Tuning a nanobody against a Vagococcus DUF2187 protein

The target, a DUF2187 domain-containing protein from Vagococcus (possibly one domain of it): MLMMSNIEIGQVVEFKSDMLSCPAMGIVEKLYDNSCIVSVKEFHPEDDNKIHELISRIVVRYRDIQVQSSEVAVVA

The starting nanobody (VHH): EVQLQASGGGLVQAGGSLRLSCAASRSISSLVGMGWYRQAPGKQRELVASILLSGRILYPDSVKGRFAISRDNAENTVYLQMNSLKPEDTAVYYCNTFDRRGNYFWGQGTQVTVSS

In silico complex, binder last:
Amino acid sequence: MLMMSNIEIGQVVEFKSDMLSCPAMGIVEKLYDNSCIVSVKEFHPEDDNKIHELISRIVVRYRDIQVQSSEVAVVA
Amino acid sequence: EVQLQASGGGLVQAGGSLRLSCAASRSISSLVGMGWYRQAPGKQRELVASILLSGRILYPDSVKGRFAISRDNAENTVYLQMNSLKPEDTAVYYCNTFDRRGNYFWGQGTQVTVSS
Repeated sequence: MLMMSNIEIGQVVEFKSDMLSCPAMGIVEKLYDNSCIVSVKEFHPEDDNKIHELISRIVVRYRDIQVQSSEVAVVA
Repeated sequence: EVQLQASGGGLVQAGGSLRLSCAASRSISSLVGMGWYRQAPGKQRELVASILLSGRILYPDSVKGRFAISRDNAENTVYLQMNSLKPEDTAVYYCNTFDRRGNYFWGQGTQVTVSS
């Protein structure tokens, strides 16, 4: 049973949030016990005003992370 | 480093179709945020289509049902099929991706012009 989801800083995640109308995608910036801060990179235009209000940073509960990338390409 | 090359633009009559291609210099299975944006003169760049990690696709209402994004990991290419084109779809179309540091990478744009 996966108990922690193994979320790491720098990992790309697809997530839902009660603050957004649609799923979004971004990069994990900081970890807390039950949530993380995600720097939002892709989002539906319906959420544009909310993303601007949040300065592209949103708190996401680990349980709301729907998909996480095991790999992220890093441009040197 | 990631190099993106967008192609497939051109002049087309309203109601027509075009297929744009965006080739990446490295495997797109390890990239995130592969998507298409467009910018008309005097307008802000706007999302046209994005493929999320799950395969879920985001389309704004203005193109939903007319445009389809897909990717071919074996060819490191993302496509945008544009059907039922309208003059308001006239714009320079860009593809992009981003890395885990949050840096965006943009391809050169390809002009799409839809005549009435």

The site combines target strands carrying Val12, Glu14, Met25, Lys41 and Glu42, loops carrying Pro23, Phe43 and His44, and a helical stretch at Pro45. The binder meets it with all three CDR loops and some framework. Residues are numbered sequentially along each chain, not by an antibody scheme.

Every structure here is a model, and every effect on binding is a computed judgment of that model's interface, not a measurement. Each design mutates the incumbent, the best binder so far, and is compared with it.

1. Binder Leu53, in CDR2, lies against target Val12, Val13, Met25, Val67 and Gln68, with a backbone hydrogen bond to Glu14. True or false: Leu53→Asn is predicted to outperform the incumbent? False, it falls far behind. The model cannot place this binder reliably, probably because a polar amide is a poor match for a mostly greasy patch.

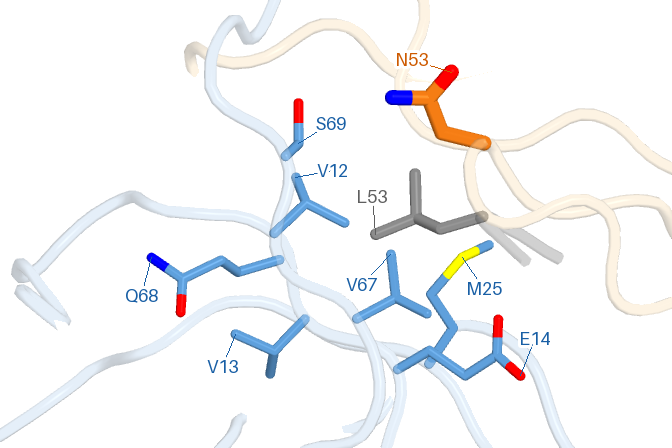
Leu53→Asn laid onto the earlier pose near target Val12, Glu14, Met25 and Val67, with the old side chain gray, the new one orange and target residues blue. These views use one predicted model apiece and draw its polar contacts as dashes; only those that persist from model to model count as bonds in the text.

2. Binder Ser50, in CDR2, hydrogen-bonds to target Glu42. Would Ser50→Lys be expected to mature affinity? No, predicted affinity stays about flat, and Ser50 remains. The lysine forms a salt bridge with Glu42, and binder Phe98 trades target Ile27 for Val12, but binder Gly102 loses its backbone hydrogen bond to target Lys41. Gains and losses may cancel.

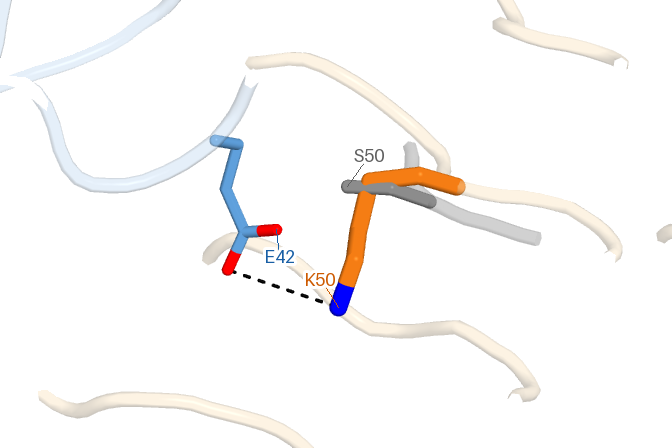
Ser50→Lys beside target Glu42.

3. Binder Leu52, in CDR2, rests on target Glu14, Pro23 and Met25, while Arg100, in CDR3, touches target Val72 and Val74. Does Leu52→Phe/Arg100→Ala make the binder stickier? No, it is predicted to be less sticky. No dependable pose emerges, and this design alone cannot show which mutation is responsible.

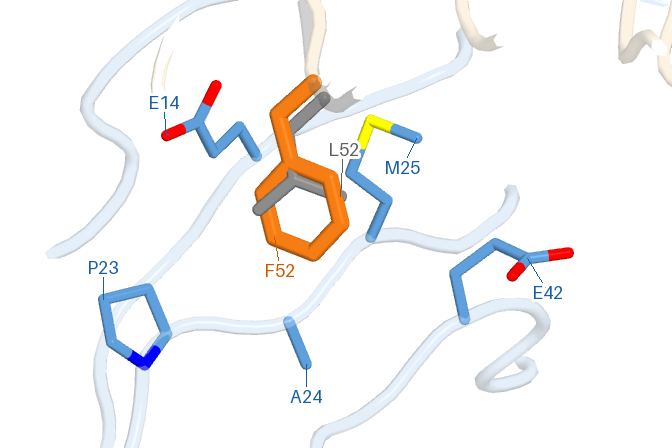
Leu52→Phe with target Glu14, Pro23, Ala24, Met25 and Glu42.

4. Binder Phe98, in CDR3, sits against target Met25, Ile27 and Lys41. What does Phe98→Leu do to affinity? It raises predicted affinity, and this design becomes the incumbent. The leucine only grazes Met25 and Lys41, and binder Leu53 loses touch with target Val13 and Met25. These thinner contacts do not explain the gain, though a smaller side chain might ease crowding.

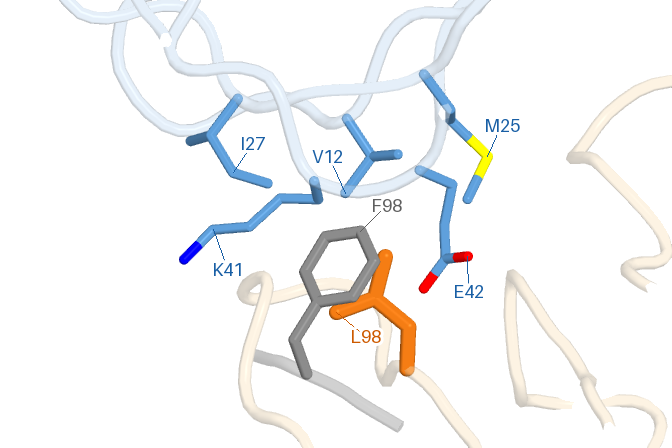
Phe98→Leu near target Met25, Ile27 and Lys41.

5. Binder Val32, in CDR1, contacts target Val12, and in the new incumbent Arg100 hydrogen-bonds to target Ser70 and forms a salt bridge with Glu71. A basic question: what does Val32→Ala/Arg100→Ala do to affinity? The prediction goes up, and both mutations carry forward. Ala32 keeps the Val12 contact, while Ala100 brushes target Gly10, Val12 and Ser69. Less bulk may suit this edge of the site, but neither mutation can take the credit alone.

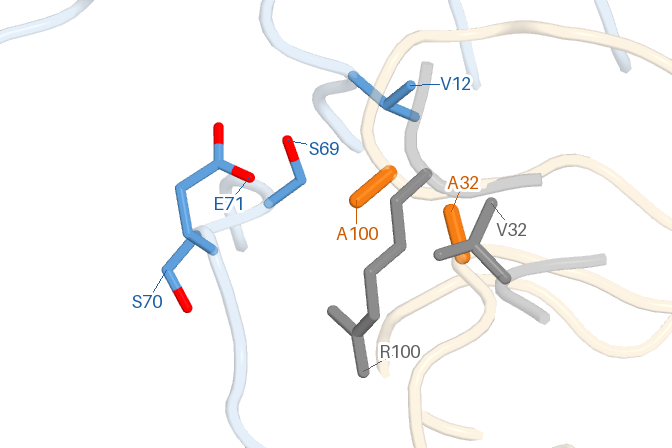
Val32→Ala/Arg100→Ala with target Val12, Ser69, Ser70 and Glu71.

6. Binder Leu52 still lies on target Glu14, Pro23 and Met25. Is Leu52→Phe by itself worth synthesizing for tighter binding? No, it is predicted to bind worse. The ring keeps Glu14 and Met25 and reaches Ala24 and Glu42, but leaves Pro23, and binder Leu58 comes off target Phe43. The larger side chain seems to disturb the fit of CDR2.

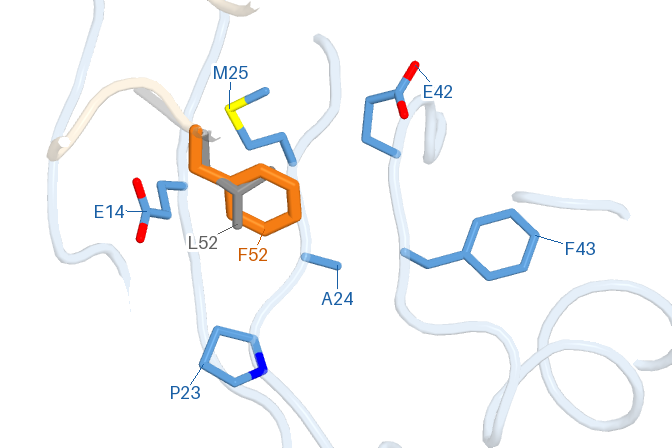
Leu52→Phe among target Glu14, Pro23, Met25, Glu42 and Phe43.

7. Binder Ala32 touches target Val12. True or false: Ala32→Met would beat the incumbent in the model? False, it underperforms. Methionine also meets Val12 but finds no new partner, and binder Tyr104 loses a hydrogen bond to target Glu42. The extra length may nudge the binder out of position.

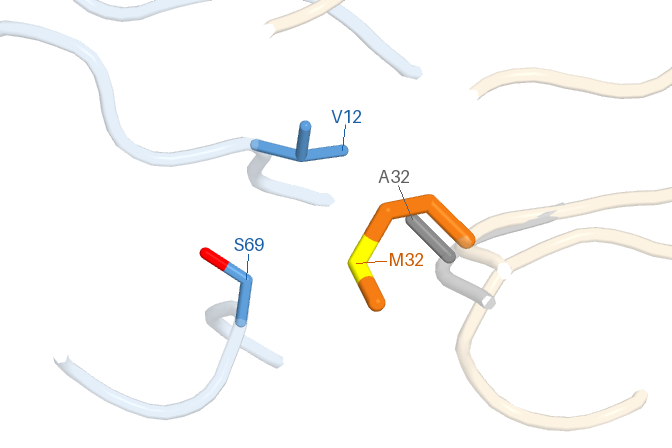
Ala32→Met beside target Val12 and Ser69.

8. Binder Asp99, in CDR3, makes only glancing contact with target Val12. Would Asp99→Gly count as affinity-maturing? No, it erodes predicted affinity. The glycine has no lasting contact with the target. So small a change in contacts hardly explains the result; glycine may instead leave the loop too flexible.

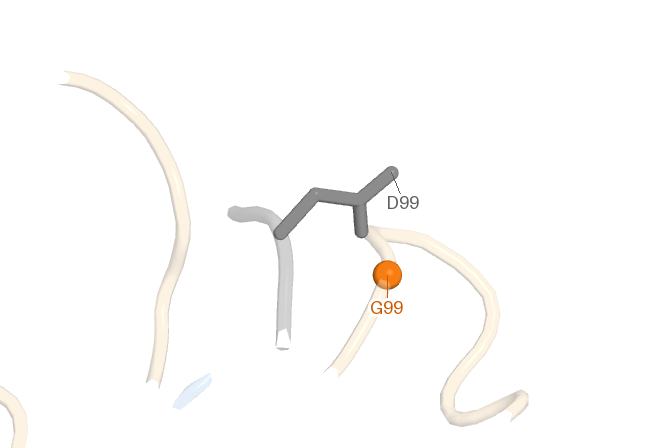
Asp99→Gly, with no target residue close enough to draw.

9. The incumbent still has Ala32 against target Val12. Does Ala32→Glu make it stickier? No, it is modelled as far less sticky. The glutamate leaves Val12 and meets target Ser69. Together with the methionine result, this suggests that a long side chain fits poorly here, and a negative charge beside a hydrophobic valine worse still.

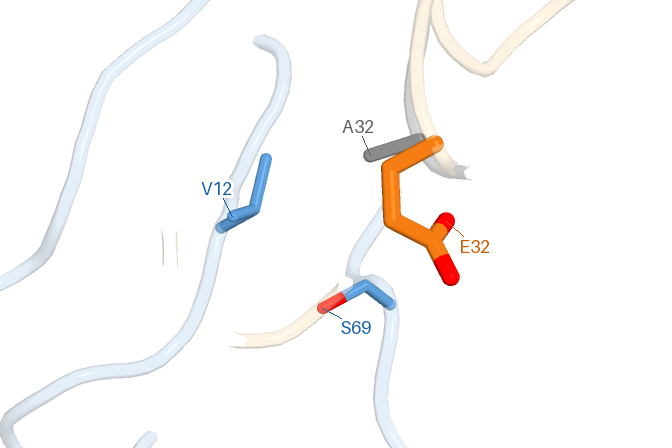
Ala32→Glu beside target Val12 and Ser69.

10. Binder Ser27, in CDR1, has no regular target partner, while Tyr59, in CDR2, makes a backbone hydrogen bond to target His44. What does Ser27→Trp/Tyr59→Thr do to affinity? It lowers the prediction. Trp27 reaches target Val75, Thr59 keeps the His44 bond, and binder Leu53 adds packing against target Val12, Val13 and Glu14. The contacts do not account for the decline, and the two mutations cannot be separated.

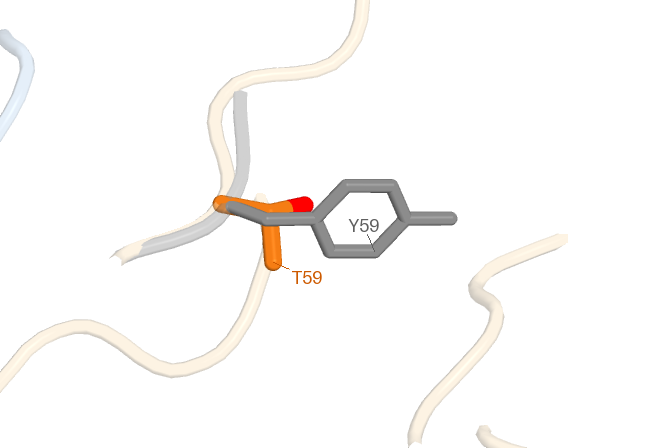
Tyr59→Thr, with no target residue near enough to draw.

11. Binder Ser29, in CDR1, makes no consistent target contact, whereas Leu52 covers target Glu14, Pro23 and Met25. Simply put, what does Ser29→His/Leu52→Pro do to affinity? It sharply reduces computed affinity, and the model finds no trustworthy arrangement. Proline could distort CDR2, but the pair alone does not establish that.

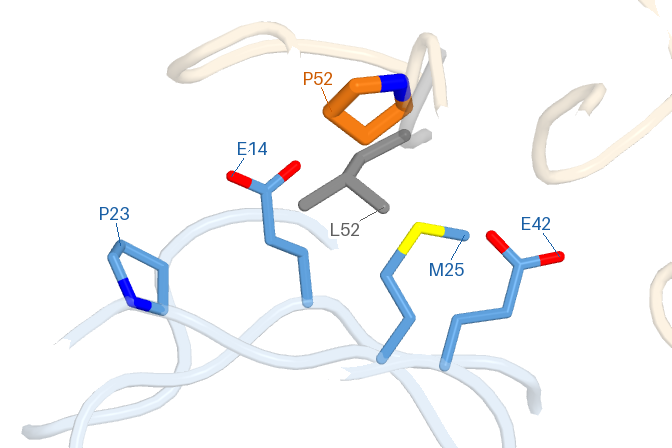
Leu52→Pro near target Glu14, Pro23, Met25 and Glu42.

12. With Ser29 retained, is Leu52→Pro worth making, given the same leucine contacts with target Glu14, Pro23 and Met25? No, it is expected to bind far worse, again without a reliable pose. Proline is therefore enough to cause a large predicted loss. It lacks leucine's reach and a backbone NH, so both packing and loop shape may suffer.

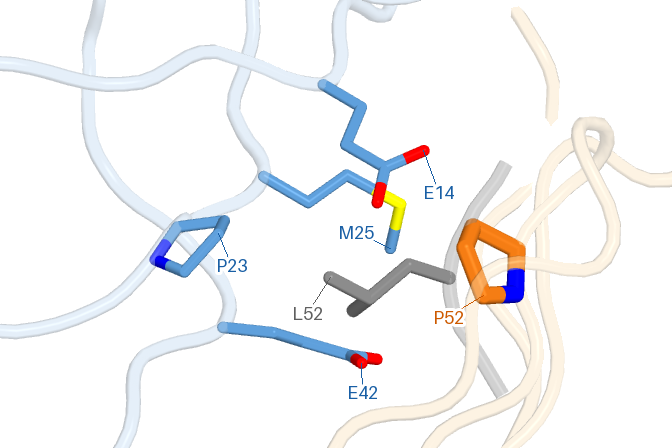
Leu52→Pro as a single mutation, with target Glu14, Pro23, Met25 and Glu42.

13. Binder Ser54, in CDR2, hydrogen-bonds to target Glu14 through both its backbone and its side chain. True or false: Ser54→Glu is predicted to bind better than the incumbent? False, it does far worse, and its placement is uncertain. Replacing a small hydroxyl donor with a carboxylate likely breaks a hydrogen bond and sets two negative charges against each other.

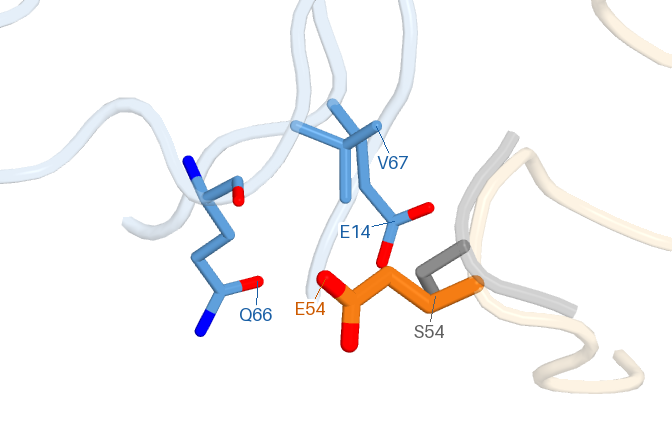
Ser54→Glu near target Glu14, Gln66 and Val67.

14. Binder Leu52 remains on target Glu14, Pro23 and Met25. Would Leu52→Asn mature affinity? No, predicted affinity drops steeply, with no convincing pose. Asparagine is not far from leucine in size but is polar, which suggests that Pro23 and Met25 need a hydrophobic partner as well as one of suitable shape.

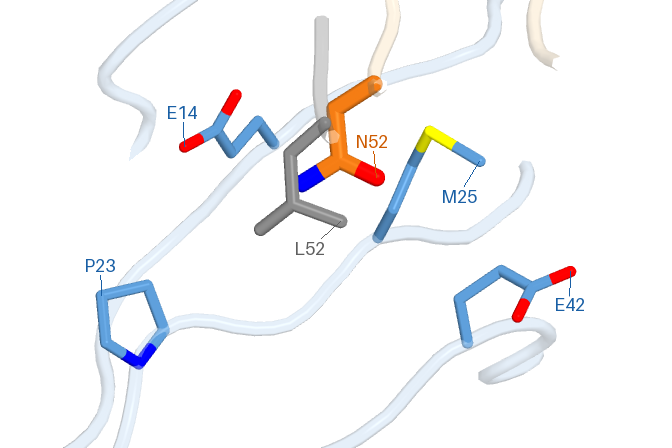
Leu52→Asn with target Glu14, Pro23, Met25 and Glu42.

15. In this incumbent, binder Leu53 lies along target Val67, Gln68 and Ser69 and keeps its backbone hydrogen bond to Glu14. Does Leu53→His make the binder stickier? No, it is predicted to be much less sticky, and the model cannot settle on a pose. As with asparagine, a polar group seems unable to replace leucine's hydrophobic packing.

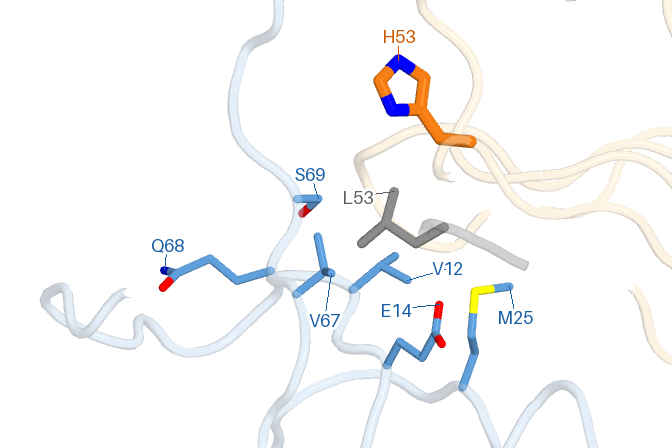
Leu53→His laid onto the earlier pose, near target Val12, Glu14, Val67, Gln68 and Ser69.

16. Binder Ser50 now only brushes target Glu42. What does Ser50→Arg do to affinity? It raises predicted affinity and gives a new incumbent. Arginine lies against Glu42 and forms a salt bridge, while binder Leu53 adds packing against target Val12, Val13 and Glu14. Lysine made that bridge too and only tied, so charge alone is an incomplete explanation. Arginine's broader guanidinium group may fit better, or the intervening mutations may matter.

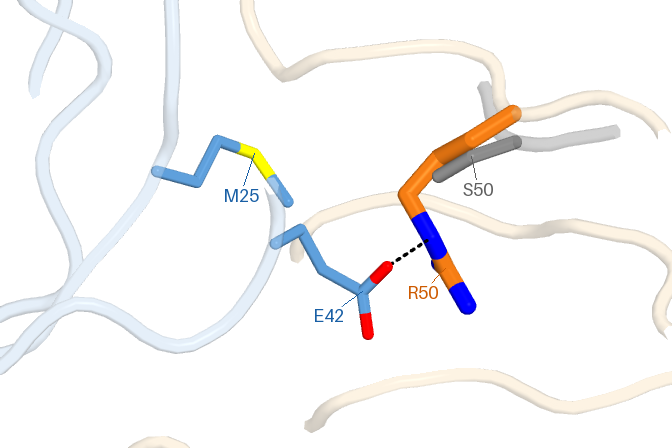
Ser50→Arg beside target Met25 and Glu42.

17. Binder Tyr104, in CDR3, lies against target Lys41 and Glu42, hydrogen-bonding to the backbone of Lys41 and to Glu42. In plain terms, what does Tyr104→Ala do to affinity? It reduces it in the model. Alanine holds no stable target contact, and a new contact between binder Leu58 and target His44 apparently cannot make up for the missing ring and hydroxyl.

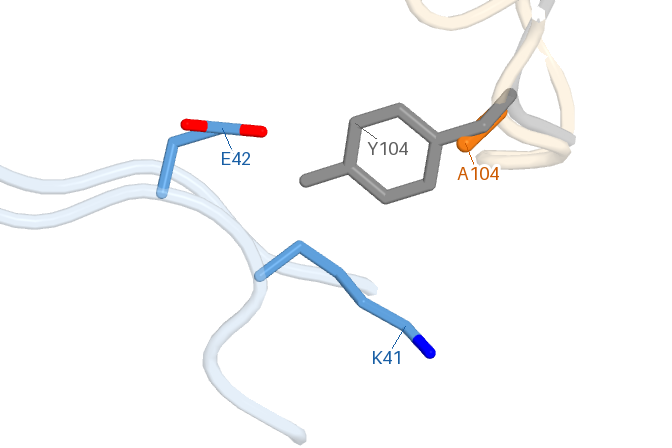
Tyr104→Ala near target Lys41 and Glu42.

18. With Arg50 in place, binder Leu52 still touches target Glu14, Pro23 and Met25. Is Leu52→Phe worth synthesizing in this background? No, it is predicted to bind far worse, and no secure pose is found. The loss is larger than before, perhaps because the nearby arginine leaves less room for a ring.

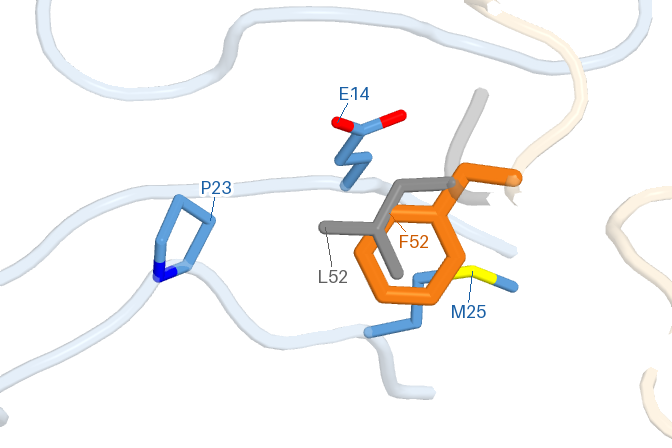
Leu52→Phe with target Glu14, Pro23 and Met25.

The best design overall comes from design 16 and carries Val32→Ala/Ser50→Arg/Phe98→Leu/Arg100→Ala. It is predicted to bind far better than the starting nanobody, although its modelled interface is only moderately confident.

Its sequence: EVQLQASGGGLVQAGGSLRLSCAASRSISSLAGMGWYRQAPGKQRELVARILLSGRILYPDSVKGRFAISRDNAENTVYLQMNSLKPEDTAVYYCNTLDARGNYFWGQGTQVTVSS

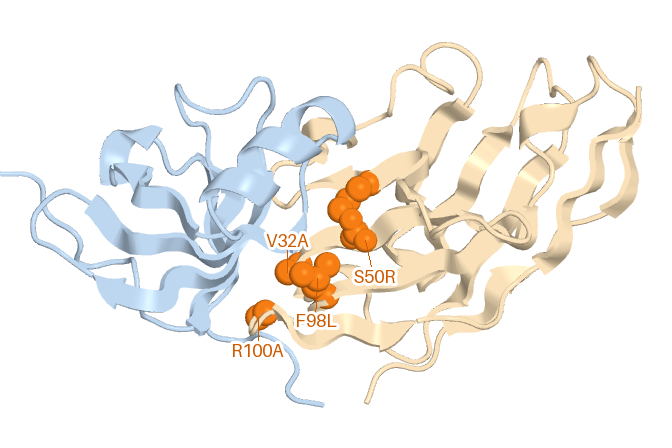
The whole final complex, with the target pale blue, the binder pale orange and side chains that differ from the start as orange spheres.

So what does this target want from a binder? The predictions favor an interface carried by CDR2: leucine at binder position 52 against target Pro23 and Met25, leucine at 53 against target Val12, Val13 and Val67, and a small hydrogen-bond donor, serine, at 54 for target Glu14. Around target Lys41 and Glu42 they favor arginine at 50 for a salt bridge and tyrosine at 104 for packing and hydrogen bonds. They also prefer leucine to phenylalanine at 98, aspartate to glycine at 99, and alanines at 32 and 100, a gain seen only as a pair.

The predictions argue against polar replacements at 52 or 53, phenylalanine or proline at 52, an acid facing target Glu14, and long or acidic side chains at 32. In these models, the right size and chemistry at a few positions matter more than simply adding contacts.